A binder for this site on a DsrE/DsrF-like family protein from Sulfobacillus thermosulfidooxidans has to satisfy a chemically mixed surface. Methionine, valine, leucine and phenylalanine side chains offer nonpolar contact, but they lie beside arginines, glutamates and histidines, and covering a polar group without giving it a partner costs energy. The starting design is a 64-residue minibinder. All structures described here are models, and any gain, loss or preservation of binding is assessed by computation, not measurement.

Target sequence: MRSALIVLSRFTSEPYSVRGILHMAREMAKHGVNVEVLALSTGIEVFRKNGEYADLFGPLLRELQGLGIRLAACTNAMKTAELTKDDMFPADLYVIGGQEVIARSRYGYQILTF

Starting binder sequence: MYEFKSVDQLLRFLVLAQRKIDRVLRKGNPELARQYYDLRGDSDAEEVLEWLKENGIDIDLEEL

Structure prediction before any mutation:
Amino acid sequence: MRSALIVLSRFTSEPYSVRGILHMAREMAKHGVNVEVLALSTGIEVFRKNGEYADLFGPLLRELQGLGIRLAACTNAMKTAELTKDDMFPADLYVIGGQEVIARSRYGYQILTF
Amino acid sequence: MYEFKSVDQLLRFLVLAQRKIDRVLRKGNPELARQYYDLRGDSDAEEVLEWLKENGIDIDLEEL
């Protein structure tokens, strides 16, 4: 089984690019890829529940979880953005982003940074 | 209708397509990039490949 970690490291001015990346993740999962999406740095904004783009992303994030895609939020990114779990779409994992990248790489995941 | 040779080829295509379109956006064609992002939501990879060809975005499948 092939496994991929998709790292979202940017969000602010390109929300439709981020949506494209999430649709890519969906296509990978439909072809049997074991997918995790990790939001770190400004990419954490994809999870903001009541922001300008919440209606764009909320339904899609829920759909990805329904397909077995794991959603991971970097806790340091959350602190920088002043986001608590109550401010966010509920991720599956809350991790230190750099440690998660290393861990998935050691398990043979293909690391795809956007 | 095109058929990808393997899951590996498909994954490389998906990544490359996203990266090329993100460059199109950054180089100042947000209208074309937006069409791709909309298409991605409703289309499989084969349909996306055809759209890219129709819009002059070259992907060399033999290099994937």

In the starting model, the binder's first helix runs along a helix of the target and reaches the neighboring strands. Binder L10, L11, L14 and V15 make nonpolar contacts, D8 pairs with target R2, and Q18, R19 and D22 supply hydrogen bonds. The second helix faces target Y16, R19, H23, R26 and E27, and the third also reaches E27. Each mutant is compared with its parent, the best design up to that point. Replacements are always in the binder.

A45V, in the third helix, is predicted to destabilize the complex. The alanine's backbone hydrogen-bonds to target E27, whereas the valine only rests against that residue. New contacts elsewhere, from binder V7 to target R2 and binder Y37 to target G20 and H23, do not compensate. A side chain that branches so near the backbone may fit poorly here, and A45 is retained.

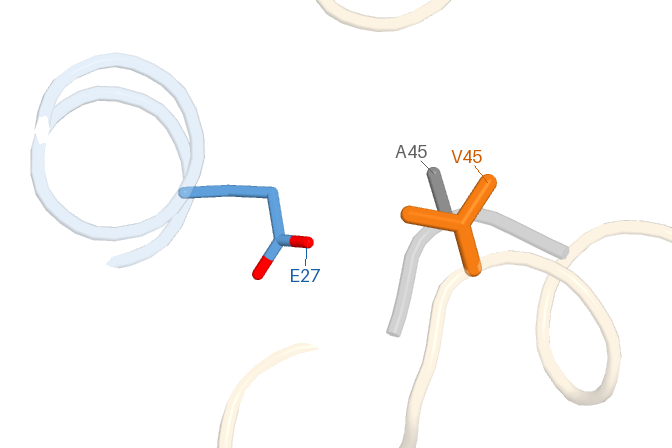
A45V is shown beside target E27, with the old side chain in gray, the new one in orange and the target in blue. The close-ups each come from a single predicted structure, whose polar contacts are dashed; the text counts only contacts that most of the models share.

With R34S, in the second helix, predicted binding is essentially unchanged. The arginine lies against target Y16 and hydrogen-bonds to it, but is also close to the like charge of target R19. Serine makes no lasting contact, so the lost attraction and the relieved repulsion may cancel. The parent stands.

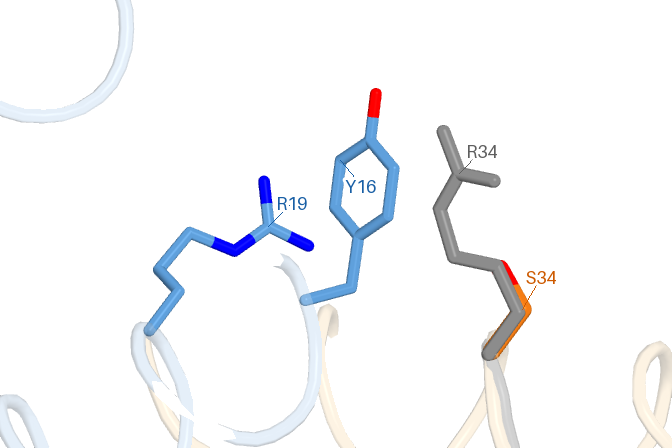
R34S is shown with target Y16 and R19.

Predicted binding is weaker for R19Y, in the first helix, and the replacement is dropped. Like the arginine, the tyrosine hydrogen-bonds to the backbone of target T113 and leans on F114, so the contacts do not explain the difference. One possibility is that arginine's positive charge suits the nearby carboxylate at the end of the target chain.

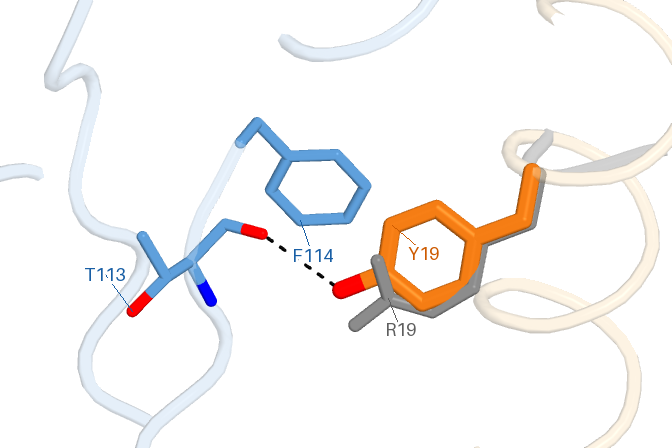
R19Y is shown with target T113 and F114.

The double mutant R19M/D22E is predicted to destabilize the complex severely. In the parent, binder R19 engages target T113 and F114, and D22 hydrogen-bonds to target S17. Methionine has no side-chain donor, and glutamate carries its carboxylate farther out than aspartate. Either could matter, but the mutant cannot be placed reliably on the target and the effects cannot be separated. Neither is kept.

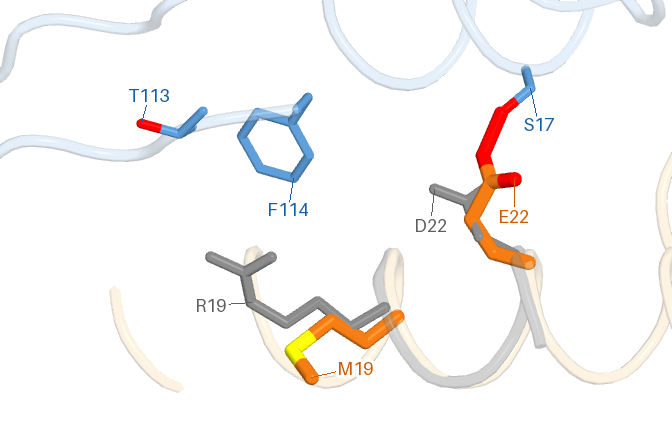
R19M and D22E are shown with target S17, T113 and F114.

Q18F, in the first helix, gives much weaker predicted binding and is discarded. The glutamine fits among target G20, I21 and F114 and hydrogen-bonds to the backbone of S17. No dependable bound arrangement emerges with phenylalanine. Although much of the surrounding surface is nonpolar, a rigid ring is probably too bulky for the space, and it cannot reproduce the hydrogen bond.

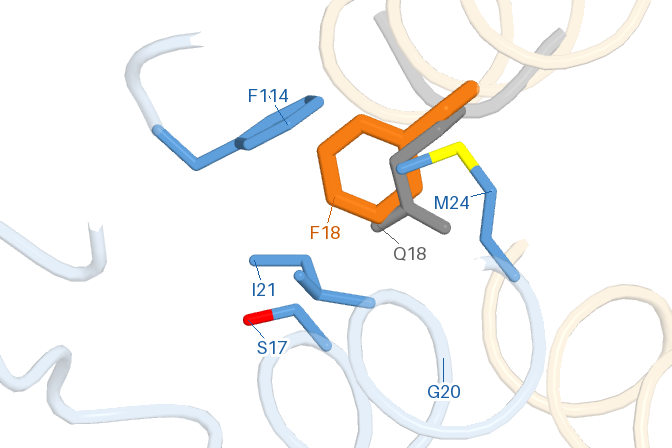
Q18F is shown among target S17, G20, I21, M24 and F114.

L11Q leaves the predicted stability of the complex about where it was. The leucine, in the first helix, contacts target R2, M28 and V33. Glutamine keeps M28 and adds a hydrogen bond to target Q110, while binder R19 loses its contact with target F114. The new polar interaction may make up for the reduced packing. L11 remains in the parent.

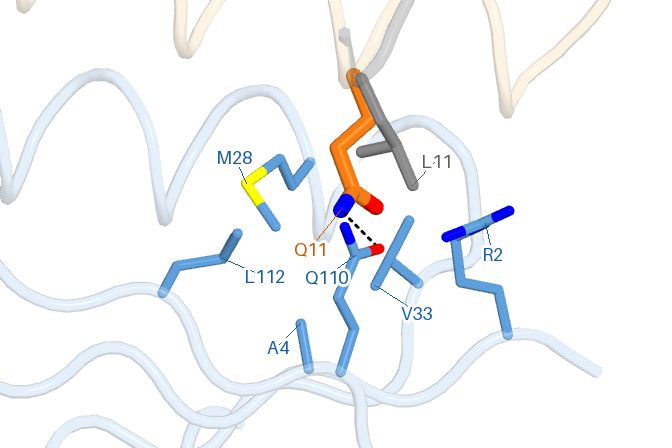
L11Q is shown with target R2, A4, M28, V33, Q110 and L112.

For L10I/L25K, predicted binding is far weaker, and the pair is rejected. These leucines lie toward opposite ends of the first helix, L10 against target H31 and L25 against target E14. Lysine might seem a natural partner for that glutamate, and isoleucine is only an isomer of leucine, yet the mutant's position on the target is uncertain. The loss cannot be assigned to either replacement alone.

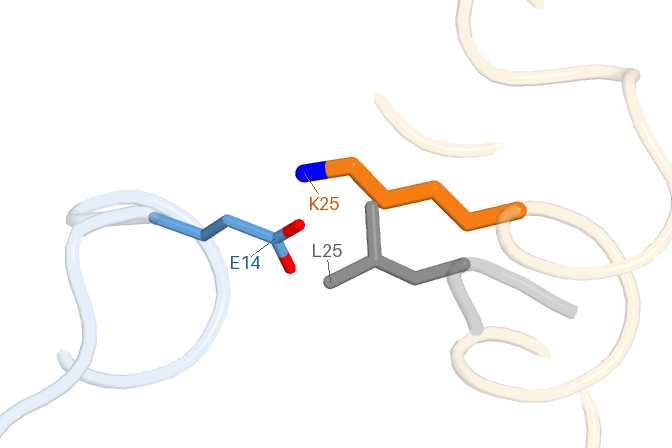
L25K is shown beside target E14.

G41Q, in the second helix, is predicted to stabilize the complex. Glycine offers only backbone hydrogen bonds, to target H23 and R26. Glutamine preserves the bond to R26, extends across H23 and target R19, and hydrogen-bonds to the latter. The backbone of binder R40 also gains a bond to target R26. A neutral amide plausibly suits this basic patch because it adds contact without adding positive charge, and glutamine favors a helix more than glycine does. This mutant becomes the parent.

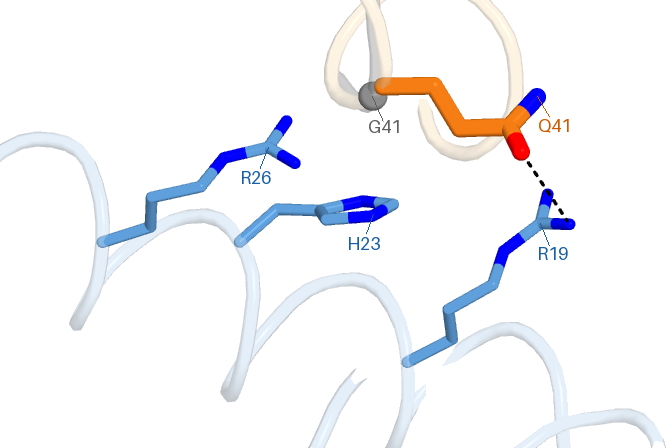
G41Q is shown with target R19, H23 and R26.

Combining V7T with R19T weakens predicted binding. Binder V7 only grazes target R2, H31 and V33, and threonine remains similarly peripheral. At binder position 19, the short threonine loses the hydrogen bond to the backbone of target T113, and binder Q18 loses contact with target F114. These changes point to R19T as the likelier cause, although it is not isolated. Both replacements are dropped.

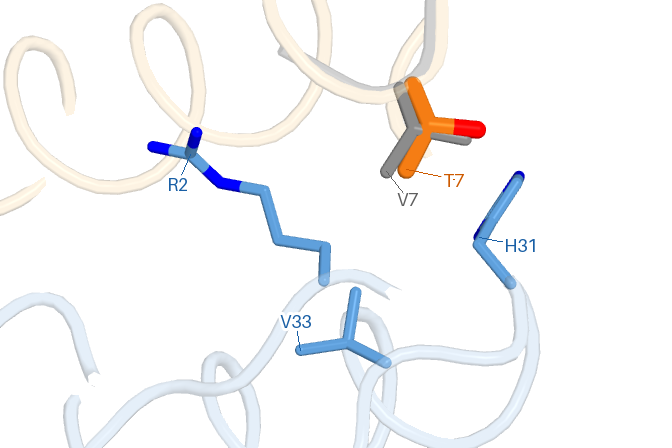
V7T is shown with target R2, H31 and V33.

D42E has no appreciable effect on predicted binding and is not adopted. The aspartate, in the second helix, only brushes target R26, and the glutamate makes no persistent contact. Lengthening the acidic side chain does not produce a salt bridge.

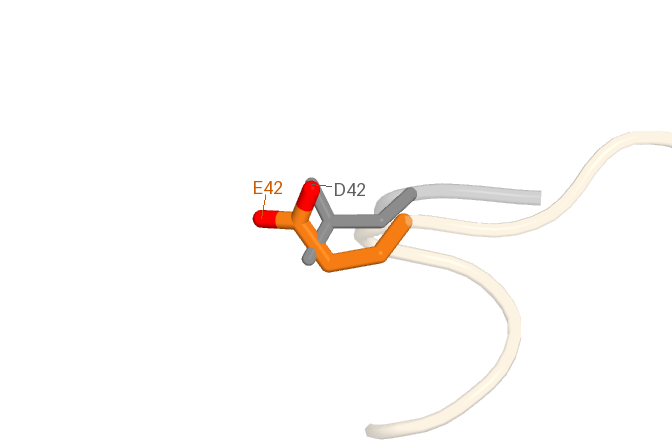
D42E is shown, with no target residue near enough to be drawn.

Predicted binding is stronger with R40Q. The arginine, in the second helix, lies against target H23 and forms a salt bridge with E27. Glutamine gives up the salt bridge, keeps the H23 contact and the backbone bond to target R26, and settles against target G20, hydrogen-bonding to its backbone. Binder Q18 loses its bond to target S17 and takes over from L14 in touching target M24, while binder A45 gains packing with E27. A close fit against the target helix, where glycine leaves room, appears to be worth more than the charge pair. R40Q is carried forward.

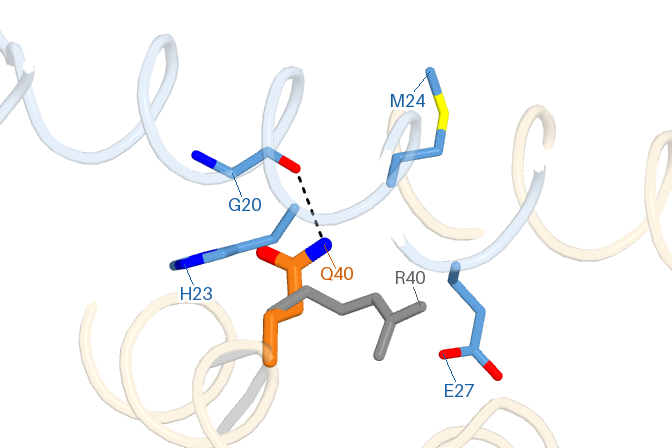
R40Q is shown with target G20, H23, M24 and E27.

D42W is predicted to make the complex less stable, so the aspartate stays. Tryptophan, like aspartate, has only marginal contact with target R26, although binder R34 is no longer close to target R19. The contacts do not account for the loss. Since glutamate is tolerated, the cost may come from exchanging an acid near a basic patch for a large ring with little to bury against.

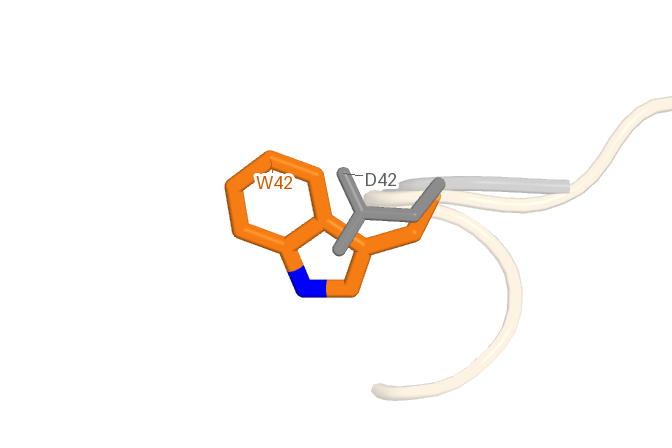
D42W is shown, with no target residue within drawing range.

Q40H sharply weakens predicted binding and is rejected. Histidine maintains the contact with target H23 and the backbone bond to R26, but neither fits against G20 nor hydrogen-bonds to it. Binder Q41 loses its packing with target R19, and contacts along the first helix are rearranged, with both gains and losses. Arginine also lacks the G20 interactions, which supports the inference that they underlie glutamine's advantage.

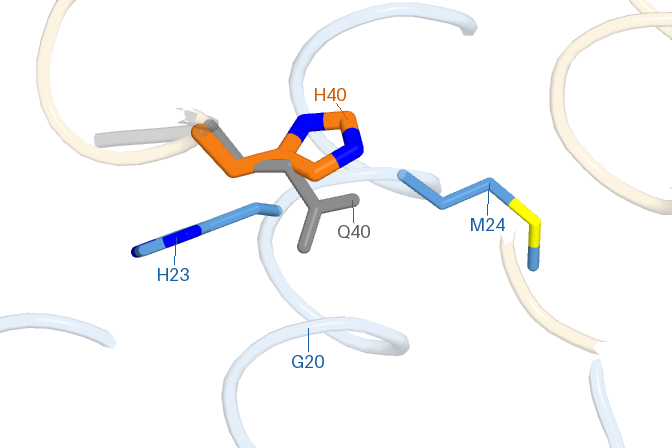
Q40H is shown with target G20, H23 and M24.

A large predicted destabilization follows from V15P/Q40L, and neither replacement is kept. In the parent, binder V15 touches target L112, and Q40 hydrogen-bonds to the backbone of target G20. Proline is likely to distort the first helix, and leucine has no amide to form that bond. The model gives no trustworthy binding geometry, so their separate contributions are unknown.

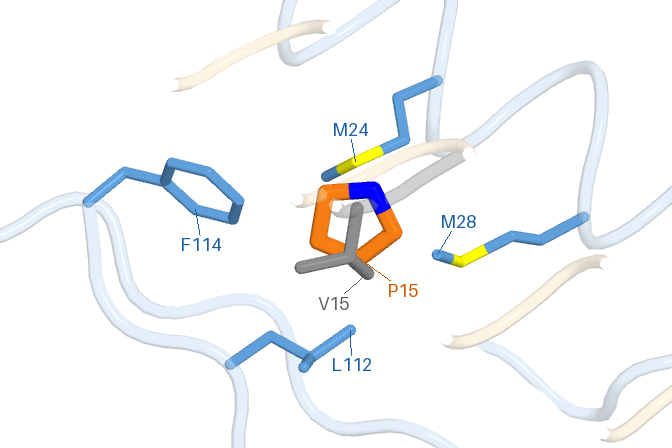
V15P is shown with target M24, M28, L112 and F114.

A45M is neutral for predicted binding, and the parent is unchanged. Methionine still lies against target E27 but lacks the alanine's backbone hydrogen bond, while binder L14 regains contact with target M24. Valine loses the same bond in an earlier parent, so that loss alone is unlikely to explain the cost of A45V. An unbranched side chain may simply be easier to accommodate.

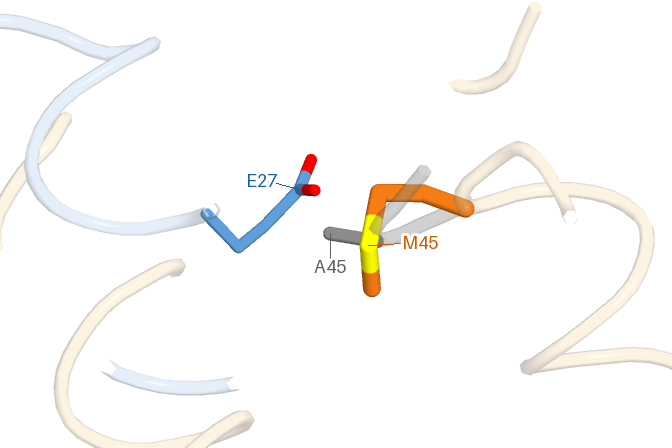
A45M is shown beside target E27.

Together, L11M and V48Q are predicted to stabilize the complex, and both pass into the parent. Methionine contacts the same target residues as leucine, namely R2, M28 and V33. Position 48, in the third helix, has no sustained target contact as either valine or glutamine. Binder L14 recovers its contact with target M24, and Q18 its hydrogen bond to the backbone of target S17. The flexible methionine may let the first helix seat better, or the glutamine may benefit the binder's own fold, but neither can be credited individually.

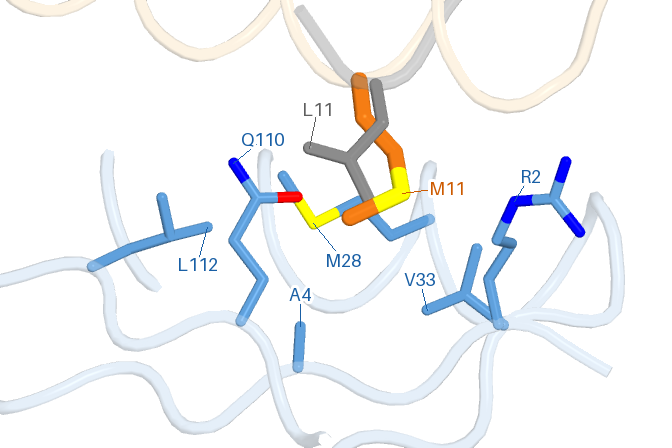
L11M is shown with target R2, A4, M28, V33, Q110 and L112.

R26E, in the binder's first helix, neither raises nor lowers predicted binding noticeably. The starting model places this arginine near target R10, which suggests that reversing the charge could remove a repulsion. However, neither the current parent's arginine nor the glutamate engages the target consistently. The arginine is retained.

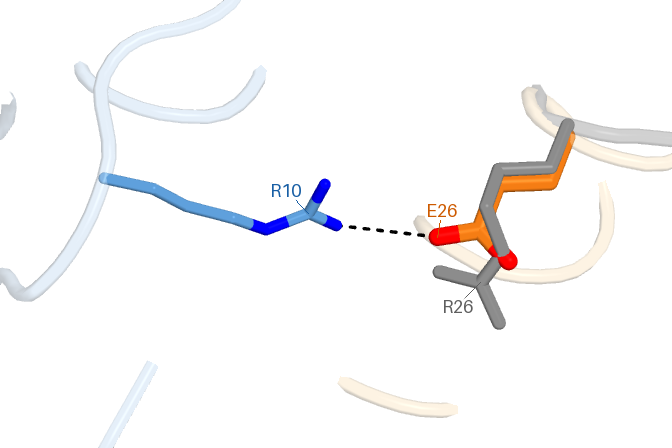
Binder R26E is shown with target R10.

The predicted stability of the complex holds steady with D44G, which is not carried forward. This position, in the loop before the third helix, makes only glancing contact with target E27 as either residue. The aspartate side chain evidently contributes little to the modelled interface.

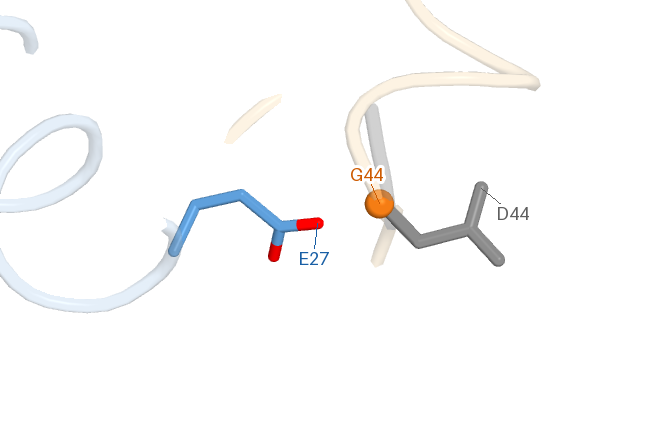
D44G is shown with target E27.

For A45G, predicted binding is comparable to that of the parent, which is kept. Glycine preserves the backbone hydrogen bond to target E27 but loses the alanine's packing, and binder E46 is no longer close to the like charge of E27. These small effects may offset one another.

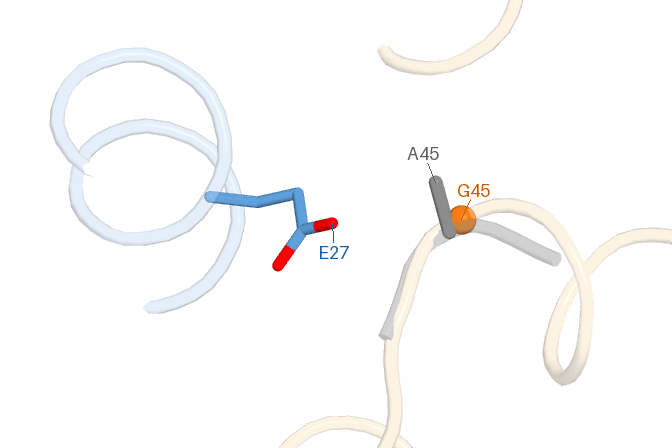
A45G is shown beside target E27.

The best design overall carries L11M, R40Q, G41Q and V48Q. Its predicted binding is much stronger than that of the starting design, and its interface is modelled with confidence.

Final binder sequence: MYEFKSVDQLMRFLVLAQRKIDRVLRKGNPELARQYYDLQQDSDAEEQLEWLKENGIDIDLEEL

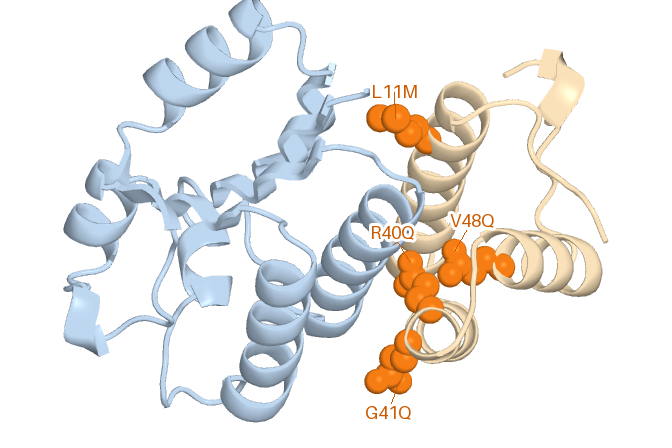
The final complex is shown with the target in pale blue, the binder in pale orange and the side chains that differ from the start as orange spheres.

For this target, the predictions favor a nonpolar helical face combined with closely fitted polar side chains. Binder L10, M11, L14 and V15 cover target H31, M28, V33, M24 and L112, although position 11 also accepts a glutamine that reaches target Q110. Position 18 favors glutamine over phenylalanine for the space by target S17, G20 and I21. Position 19 favors arginine against target T113 and F114, as every mutant that replaces it has weaker predicted binding. Binder D8, D22, L25, Y37 and D38 complete the modelled interface, but none is tested alone.

The clearest predicted gains come from neutral amides on the second helix, with Q40 bonding to the backbone of target G20 and Q41 reaching target R19 and H23. Binder positions 26, 34 and 44 tolerate the replacements tried, position 42 accepts either acid, and position 45 accepts alanine, glycine or methionine. The predictions argue against aromatic replacements at binder positions 18, 19, 40 and 42, against valine at 45, and, on general chemical grounds, against proline within the first helix. Along the target's helix, they favor side chains with the length and hydrogen-bonding groups to fit closely, even at the expense of a salt bridge.